The target is a polymerase beta nucleotidyltransferase domain-containing protein from Akkermansia.

Target sequence: MCGKSEHDGGERGLNDGLTAKVRSGIREILSQTPQIRKAVLFGSRALGTWKPASDIDLALEGEELDLSVLLTLQAHLTELNLPVEVDLIIRNRITNPDLEHHIHAYGKEWFSRSME

Starting nanobody sequence: EVQLVESGGGVVQPGGSLRLSCAASGFAIRMVLMYWYRQAAGIERELIASIFSSKFIKYVDSVKGRFTISRDNSENTMYLQMNSLRAEDTGLYYCAADLYSLMPDLTEPLYWGQGTLVTVSS

Modelled complex:
Amino acid sequence: MCGKSEHDGGERGLNDGLTAKVRSGIREILSQTPQIRKAVLFGSRALGTWKPASDIDLALEGEELDLSVLLTLQAHLTELNLPVEVDLIIRNRITNPDLEHHIHAYGKEWFSRSME
Amino acid sequence: EVQLVESGGGVVQPGGSLRLSCAASGFAIRMVLMYWYRQAAGIERELIASIFSSKFIKYVDSVKGRFTISRDNSENTMYLQMNSLRAEDTGLYYCAADLYSLMPDLTEPLYWGQGTLVTVSS
């Protein structure tokens, strides 16, 4: 992830408008939340149509995810003092087929637990 | 307590405009997929628009270009701007929230508001 170059504050080939530091900060918080099995970036940042103020949209996978876990996770993400919001949705409970198709077709996996 | 309250319905002439509001309490609307549905007399409720973020917005074909769904996270309120209204847009408009995605103990996928009536007539 952390390649160093003159023109790159993040990973090459990524078009999500985020720095490697921001991604690493978010990934660290995700890794410290044991209920998360996977996290998938979606929305404008996954599509490459982002603007600087665009939200960071994450679909979370895990059978033990619930509102309490998401509120705790949101509190930790707020401590990063990001200038944009991080929107969280529990993917394995999405009933809207258009949203699930979007995540399947265009989502970018940010985090996965290796033993599963 | 979870609550969804629609407002802004009324009587309007064809070609007119209305703005519906759906004020939410008990949860943050930015965390769930939110919907507008409508129901004309004698017809099943139909989905007309959905929103999760500024980039995940969907409309049925019959309202595309005329209706705009939006949300204001700071007011915890979803909106439906309805322009170029037609007689066939008459009906009871409901907001709904996919709370099932946050609260896996729920048995129903959507939580519904009470509805606000829109009448398009001359």
């Amino acid at each position: 992830m952390c390649g160093k170059s003159e023109h790159d504050g993040g990973e090459r080939g990524l078009n999500d408008g985020l720095t490697a530091k921001v991604r690493s900060g978010i990934r660290e918080i995700l890794s410290q939340t044991p209920q998360i099995r996977k996290a998938v970036l979606f929305g404008s940042r996954a599509l490459g149509t982002w603007k600087p103020a665009s939200d960071i949209d994450l679909a979370l996978e895990g059978e033990e995810l619930d509102l309490s876990v998401l509120l705790t996770l949101q509190a930790h993400l707020t401590e990063l003092n990001l200038p944009v919001e991080v929107d969280l949705i529990i993917r394995n409970r999405i009933t809207n087929p258009d949203l699930e198709h979007h995540i399947h077709a265009y989502g970018k996996e940010w985090f996965s637990r290796s033993m599963e | 307590e979870v609550q969804l309250v629609e407002s802004g319905g009324g009587v309007v002439q064809p070609g007119g405009s209305l703005r519906l509001s759906c004020a939410a309490s008990g949860f943050a609307i930015r965390m769930v997929l939110m919907y507008w549905y409508r129901q004309a007399a004698g017809i099943e409720r139909e989905l007309i628009a959905s929103i999760f973020s500024s980039k995940f917005i969907k409309y049925v074909d019959s309202v595309k270009g005329r209706f705009t769904i939006s949300r204001d996270n700071s007011e915890n309120t979803m909106y439906l701007q309805m322009n170029s209204l037609r007689a066939e847009d008459t009906g009871l408009y409901y907001c709904a929230a996919d709370l099932y995605s946050l609260m896996p103990d729920l048995t129903e996928p959507l939580y519904w508001g009470q509805g606000t009536l829109v009448t398009v007539s001359s």

All structures and outcomes here are computed, with each verdict resting on how a predicted interface scores and not on an experiment.

Problem: How does the starting nanobody respond to L102→D/L106→S in CDR3?

Solution: The candidate is a poorer predicted binder, so the start remains the reference. Binder L102 rests against target L67 and shares a backbone hydrogen bond with it, while binder L106 has no lasting contact. The candidate cannot be placed reliably on the target. A charge beside a hydrophobic helix residue is a plausible cause, though the two substitutions are not separated.

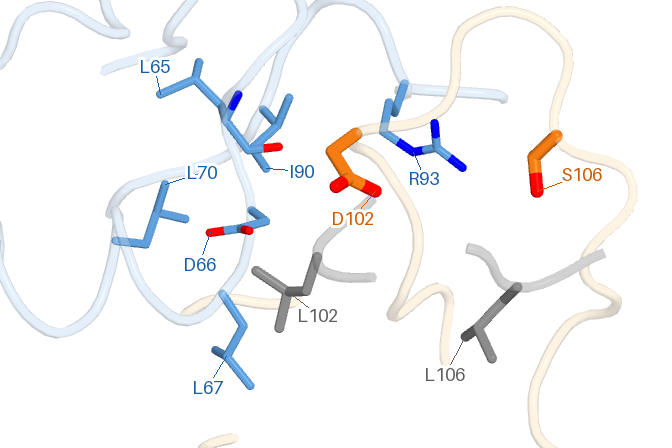
L102→D/L106→S overlaid on the reference pose near target L67, L70 and R93, with old side chains in gray, new ones in orange and target residues in blue. These views use one predicted model apiece and draw its polar contacts as dashes; the text counts only contacts that most of the models share.

Problem: What comes of K55→S/Y100→G, which shrinks one side chain in CDR2 and another in CDR3?

Solution: Predicted affinity is far higher, and this candidate becomes the reference. Binder K55 only leans on target S44, whereas serine fits against target G43 and S44 and hydrogen-bonds to the latter's backbone. Glycine gives up the tyrosine's contacts with target R93, and binder L102 loses its backbone bond to target L67. The serine's closer polar fit may outweigh these losses, but either substitution could be responsible.

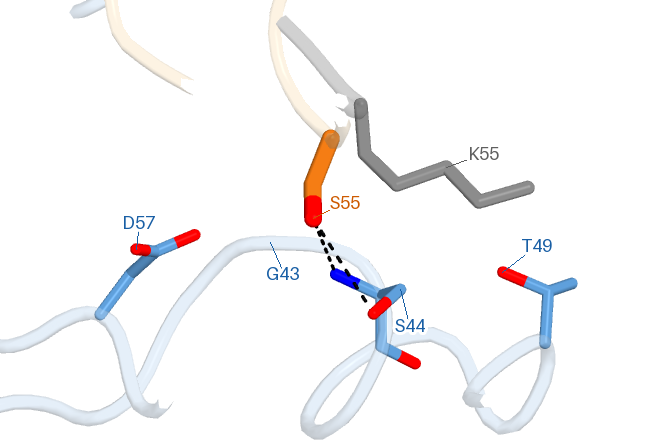
K55→S beside target G43, S44, T49 and D57.

Problem: What is the effect of S53→H/L102→M, in CDR2 and CDR3?

Solution: The pair is predicted to be severely damaging. In the reference, binder S53 hydrogen-bonds to target D57, and binder L102 lies against target L67. No dependable pose emerges for the candidate, so its contacts are unknown. Methionine preserves leucine's hydrophobic character, which makes the bulky histidine in a small polar site the likelier cause.

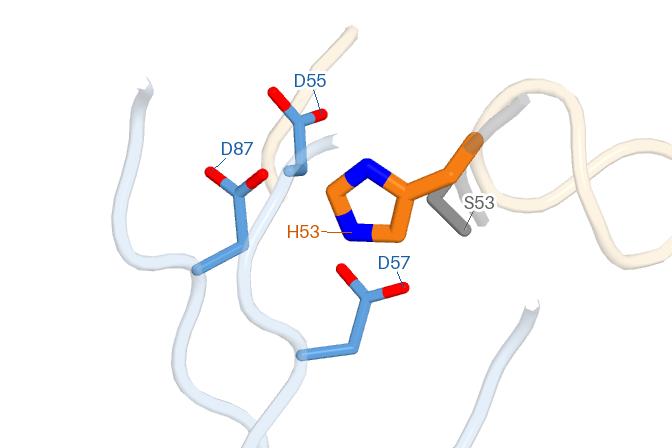
S53→H among target D55, D57 and D87.

Problem: How does the nanobody fare with F52→L/S53→T at adjacent CDR2 positions?

Solution: It is expected to be a much weaker binder. Binder F52 covers target F42, D87 and I89; leucine keeps only the first and reaches target L99 instead. Threonine touches target D57 without making serine's hydrogen bond, and binder M31 loses target L71. Both substitutions look conservative, yet this part of the target's sheet seems sensitive to exact shape.

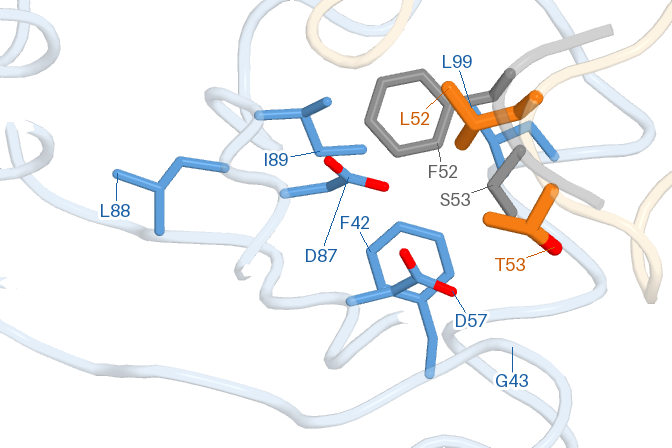
F52→L/S53→T with target F42, D57, D87, I89 and L99.

Problem: Where does M31→I/Y35→Q, in CDR1, stand against the reference?

Solution: It is inferior by the score. Binder M31 lies along target helix residues L67, L70 and L71, while the shorter, branched isoleucine only grazes target L67, L88 and I89. Binder Y35 hydrogen-bonds to target N96, which glutamine hardly reaches. Both positions loosen, and either could explain the decline.

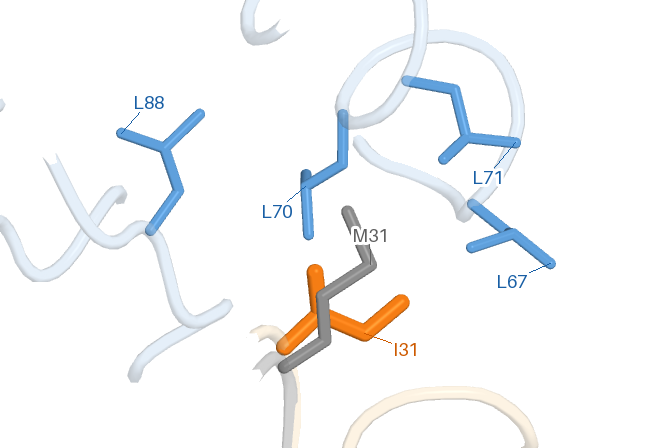
M31→I near target L67, L70, L71 and L88.

Problem: What happens with L33→F in CDR1 and S101→T in CDR3?

Solution: Predicted affinity is lower for L33→F/S101→T. Each new side chain keeps its predecessor's partners: target N96 and L99 for position 33, and target R93 for position 101. Elsewhere, the backbone of binder S54 gains a hydrogen bond to target D55, but binder R30 loses its salt bridge to target D87. The added bulk may shift how the loops sit.

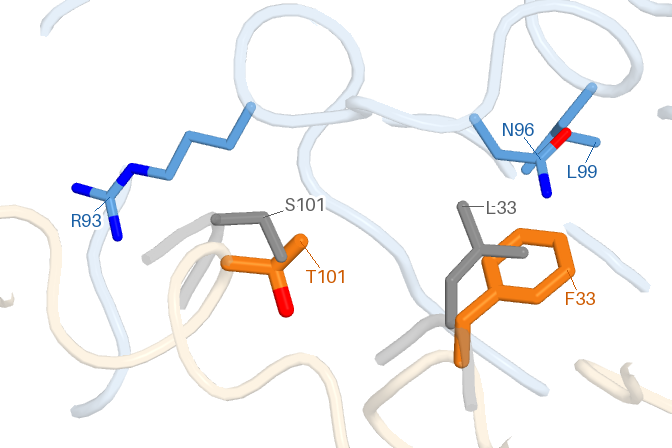
L33→F/S101→T with target R93, N96 and L99.

Problem: What does F52→A/S53→P do in CDR2?

Solution: It yields a far poorer predicted binder, with no trustworthy placement on the target. Alanine lacks the ring that covers target F42, D87 and I89. Proline has no hydroxyl to offer target D57 and also constrains the backbone. The likely cost is losing two neighboring anchors at once, perhaps along with the loop's shape.

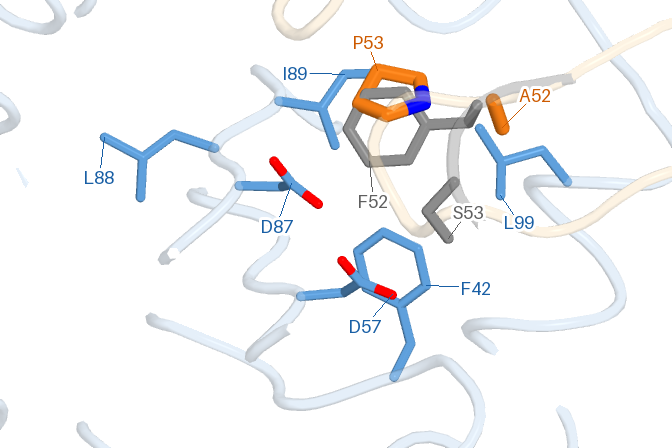
F52→A/S53→P overlaid on the reference pose near target F42, D57, D87 and I89.

Problem: How does L33→F behave on its own?

Solution: This substitution is predicted to be highly damaging. Phenylalanine meets target N96 and L99 just as leucine does, and binder K58 even gains a salt bridge to target D98, so the contacts do not explain the result. Both candidates carrying it fall behind, which suggests that the site suits leucine better than a rigid ring.

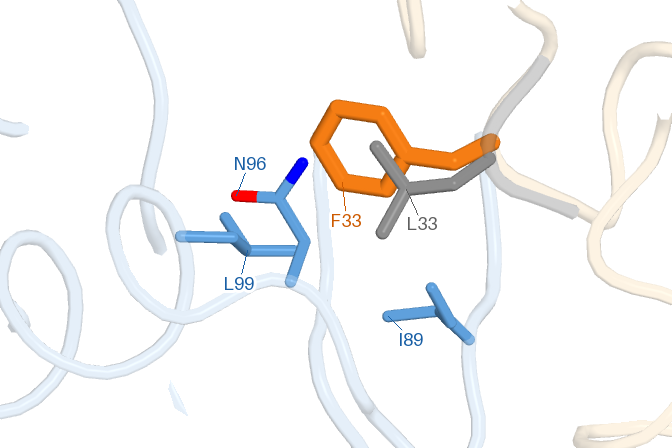
L33→F beside target I89, N96 and L99.

Problem: What follows from M31→F, on the CDR1 face that meets the target helix?

Solution: The candidate is a better predicted binder and takes over as the reference. Phenylalanine keeps methionine's contacts with target L67, L70 and L71 and extends to target Q74 and L88. Binder S54 gains hydrogen bonds to target D55, while binder R30 loses its bond to the backbone of target V86 and its salt bridge to target D87. Fuller coverage of the leucine-rich patch appears to be worth that exchange.

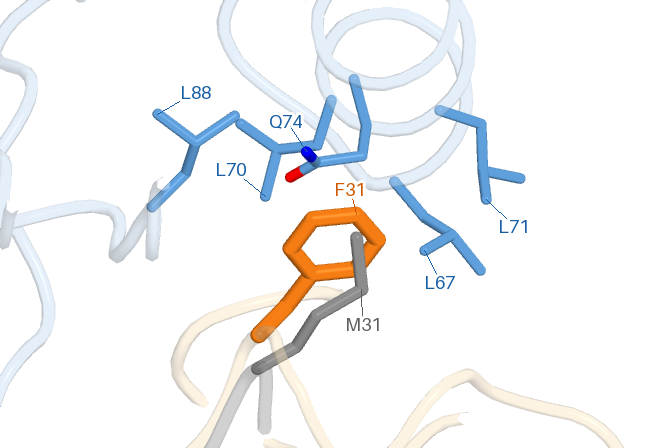
M31→F against target L67, L70, L71, Q74 and L88.

Problem: How does F31→M/G100→Y, which restores two starting residues, compare?

Solution: Binding is expected to be weaker. Of phenylalanine's partners, methionine holds only target L70 and L71, and tyrosine, like glycine, merely brushes target R93. Binder R30 regains its bonds to target V86 and D87 but leaves target Q74, and binder S54 loses a hydrogen bond to target D55. Reduced hydrophobic coverage probably matters most, given the result for M31→F alone.

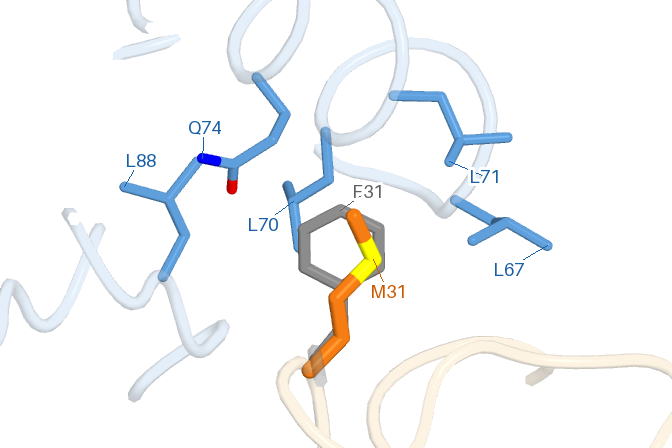
F31→M with target L67, L70, L71, Q74 and L88.

Problem: What is predicted for F31→Y/S53→K, in CDR1 and CDR2?

Solution: The candidate is far inferior by the score, and its pose is too uncertain to read. Tyrosine would bring a hydroxyl into the target's leucine patch. Lysine might seem a natural partner for target D57, but it is much longer than the serine that bonds there. Either mismatch could account for the drop.

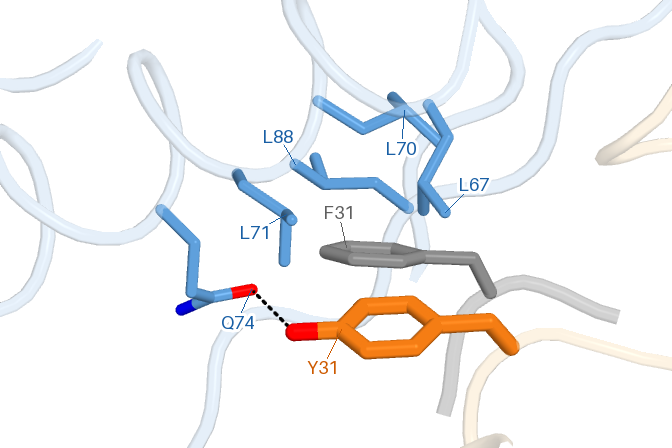
F31→Y near target L67, L70, L71, Q74 and L88.

Problem: What results from G100→Y/S101→V in CDR3?

Solution: The pair is predicted to be tolerated, with essentially no change, and the reference stays. Glycine scarcely meets target R93, whereas tyrosine settles against both R93 and target T95. Valine retains serine's packing and backbone hydrogen bond with target R93 and adds target I89. Binder F31, however, loses target Q74. A broader CDR3 footprint brings no net benefit here.

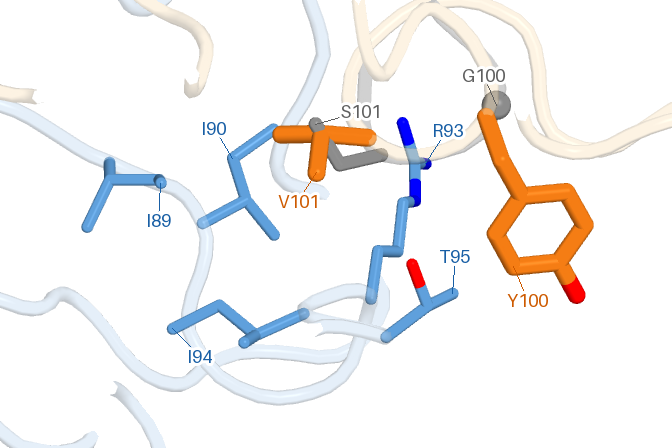
G100→Y/S101→V beside target I89, R93 and T95.

Problem: How does F27→Y/V32→L, a modest enlargement of two CDR1 residues, turn out?

Solution: Predicted affinity is lower. Tyrosine presses on target L67, which binder F27 only skims, while leucine loses the faint contact of binder V32 with target I89. Binder Y35 also gains packing against target N96. These small shifts offer no clear explanation, though the larger residues might disturb the loop's own packing.

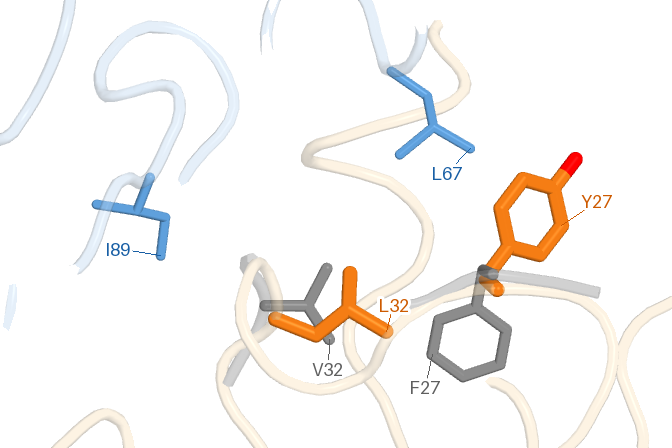
F27→Y/V32→L with target L67 and I89.

Problem: What is the outcome of A28→P/F56→Y, in CDR1 and CDR2?

Solution: The pair is predicted to be advantageous and is carried forward in the new reference. Proline reaches target L67, where alanine has no stable contact. Tyrosine stays on target L99, hydrogen-bonds to its backbone, and exchanges target D98 for target H102. Nearby, binder F52 and S53 gain packing against the target's aspartates, while binder S55 gives up some contacts with target S44 and D57. The new hydrogen bond and a stiffer CDR1 may both help, but neither substitution is tested alone.

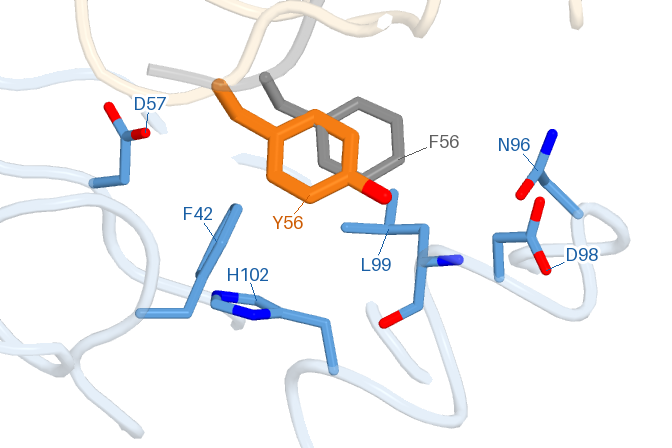
F56→Y among target F42, D98, L99 and H102.

Problem: What happens when F52→V/S101→W removes an aromatic residue from CDR2 and adds one to CDR3?

Solution: The result is a poorer predicted binder. Valine keeps target F42 and I89 but lets go of target D57, D87 and L88, and binder S54 and S55 each lose a hydrogen bond to the target backbone. Tryptophan spreads beyond serine's partner, target R93, onto target D66, L67, L70 and I90. That extra surface, even with new hydrogen bonds elsewhere, apparently cannot make up for a looser CDR2.

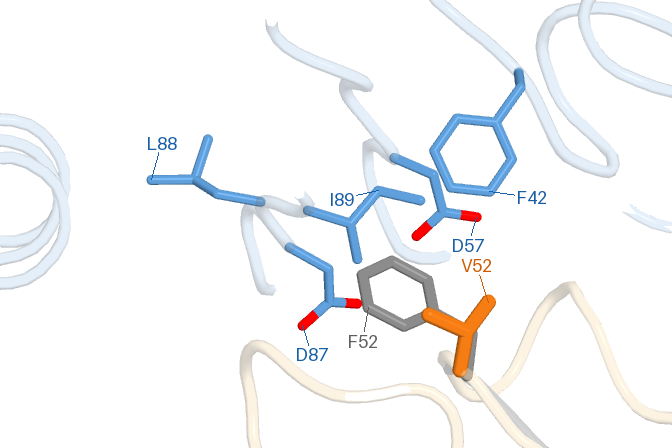
F52→V against target F42, D57, D87, L88 and I89.

Problem: How does S55→L in CDR2 affect the design?

Solution: The candidate is expected to be a far weaker binder, and the reference stands. Binder S55 hydrogen-bonds to target S44 and to the backbone of target D55. Leucine touches target S44 and S54 but makes none of these bonds, and the binder's own S54 loses its bond to the backbone of target D55. This single substitution suggests that the site needs a small polar residue.

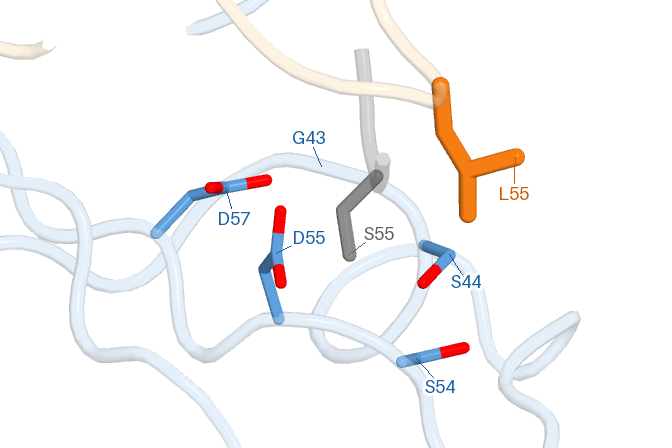
S55→L beside target G43, S44, S54, D55 and D57.

The best design overall carries A28→P/M31→F/K55→S/F56→Y/Y100→G. It is far superior to the start by the score, and its interface is confidently predicted.

Its sequence is: EVQLVESGGGVVQPGGSLRLSCAASGFPIRFVLMYWYRQAAGIERELIASIFSSSYIKYVDSVKGRFTISRDNSENTMYLQMNSLRAEDTGLYYCAADLGSLMPDLTEPLYWGQGTLVTVSS

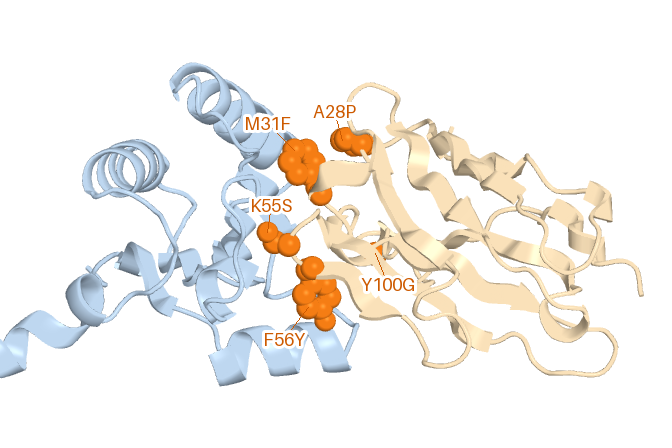
The whole final complex, with the target in pale blue, the binder in pale orange and the side chains that differ from the start as orange spheres.

The predictions favor a binder that combines hydrophobic coverage with a close polar fit. In CDR1, they favor phenylalanine at 31 over the target's L67, L70, L71 and L88, leucine at 33, and a retained tyrosine at 35 bonding to target N96. In CDR2, they favor aromatic F52 across the target's sheet, followed by serines at 53, 54 and 55 that hydrogen-bond with target D57, D55 and S44. Binder P28 and Y56 are favored as a pair, while binder R30 and R71 supply salt bridges to target E85 and D87.

The clearest things to avoid are phenylalanine at binder position 33 and leucine at 55, each predicted to be very damaging alone. Paired substitutions also argue, less directly, against shrinking 52, replacing serine at 53 or putting a negative charge at 102. CDR3 rests on target L67 and R93, and none of the candidates with larger residues at 100 or 101 shows a predicted gain over its reference.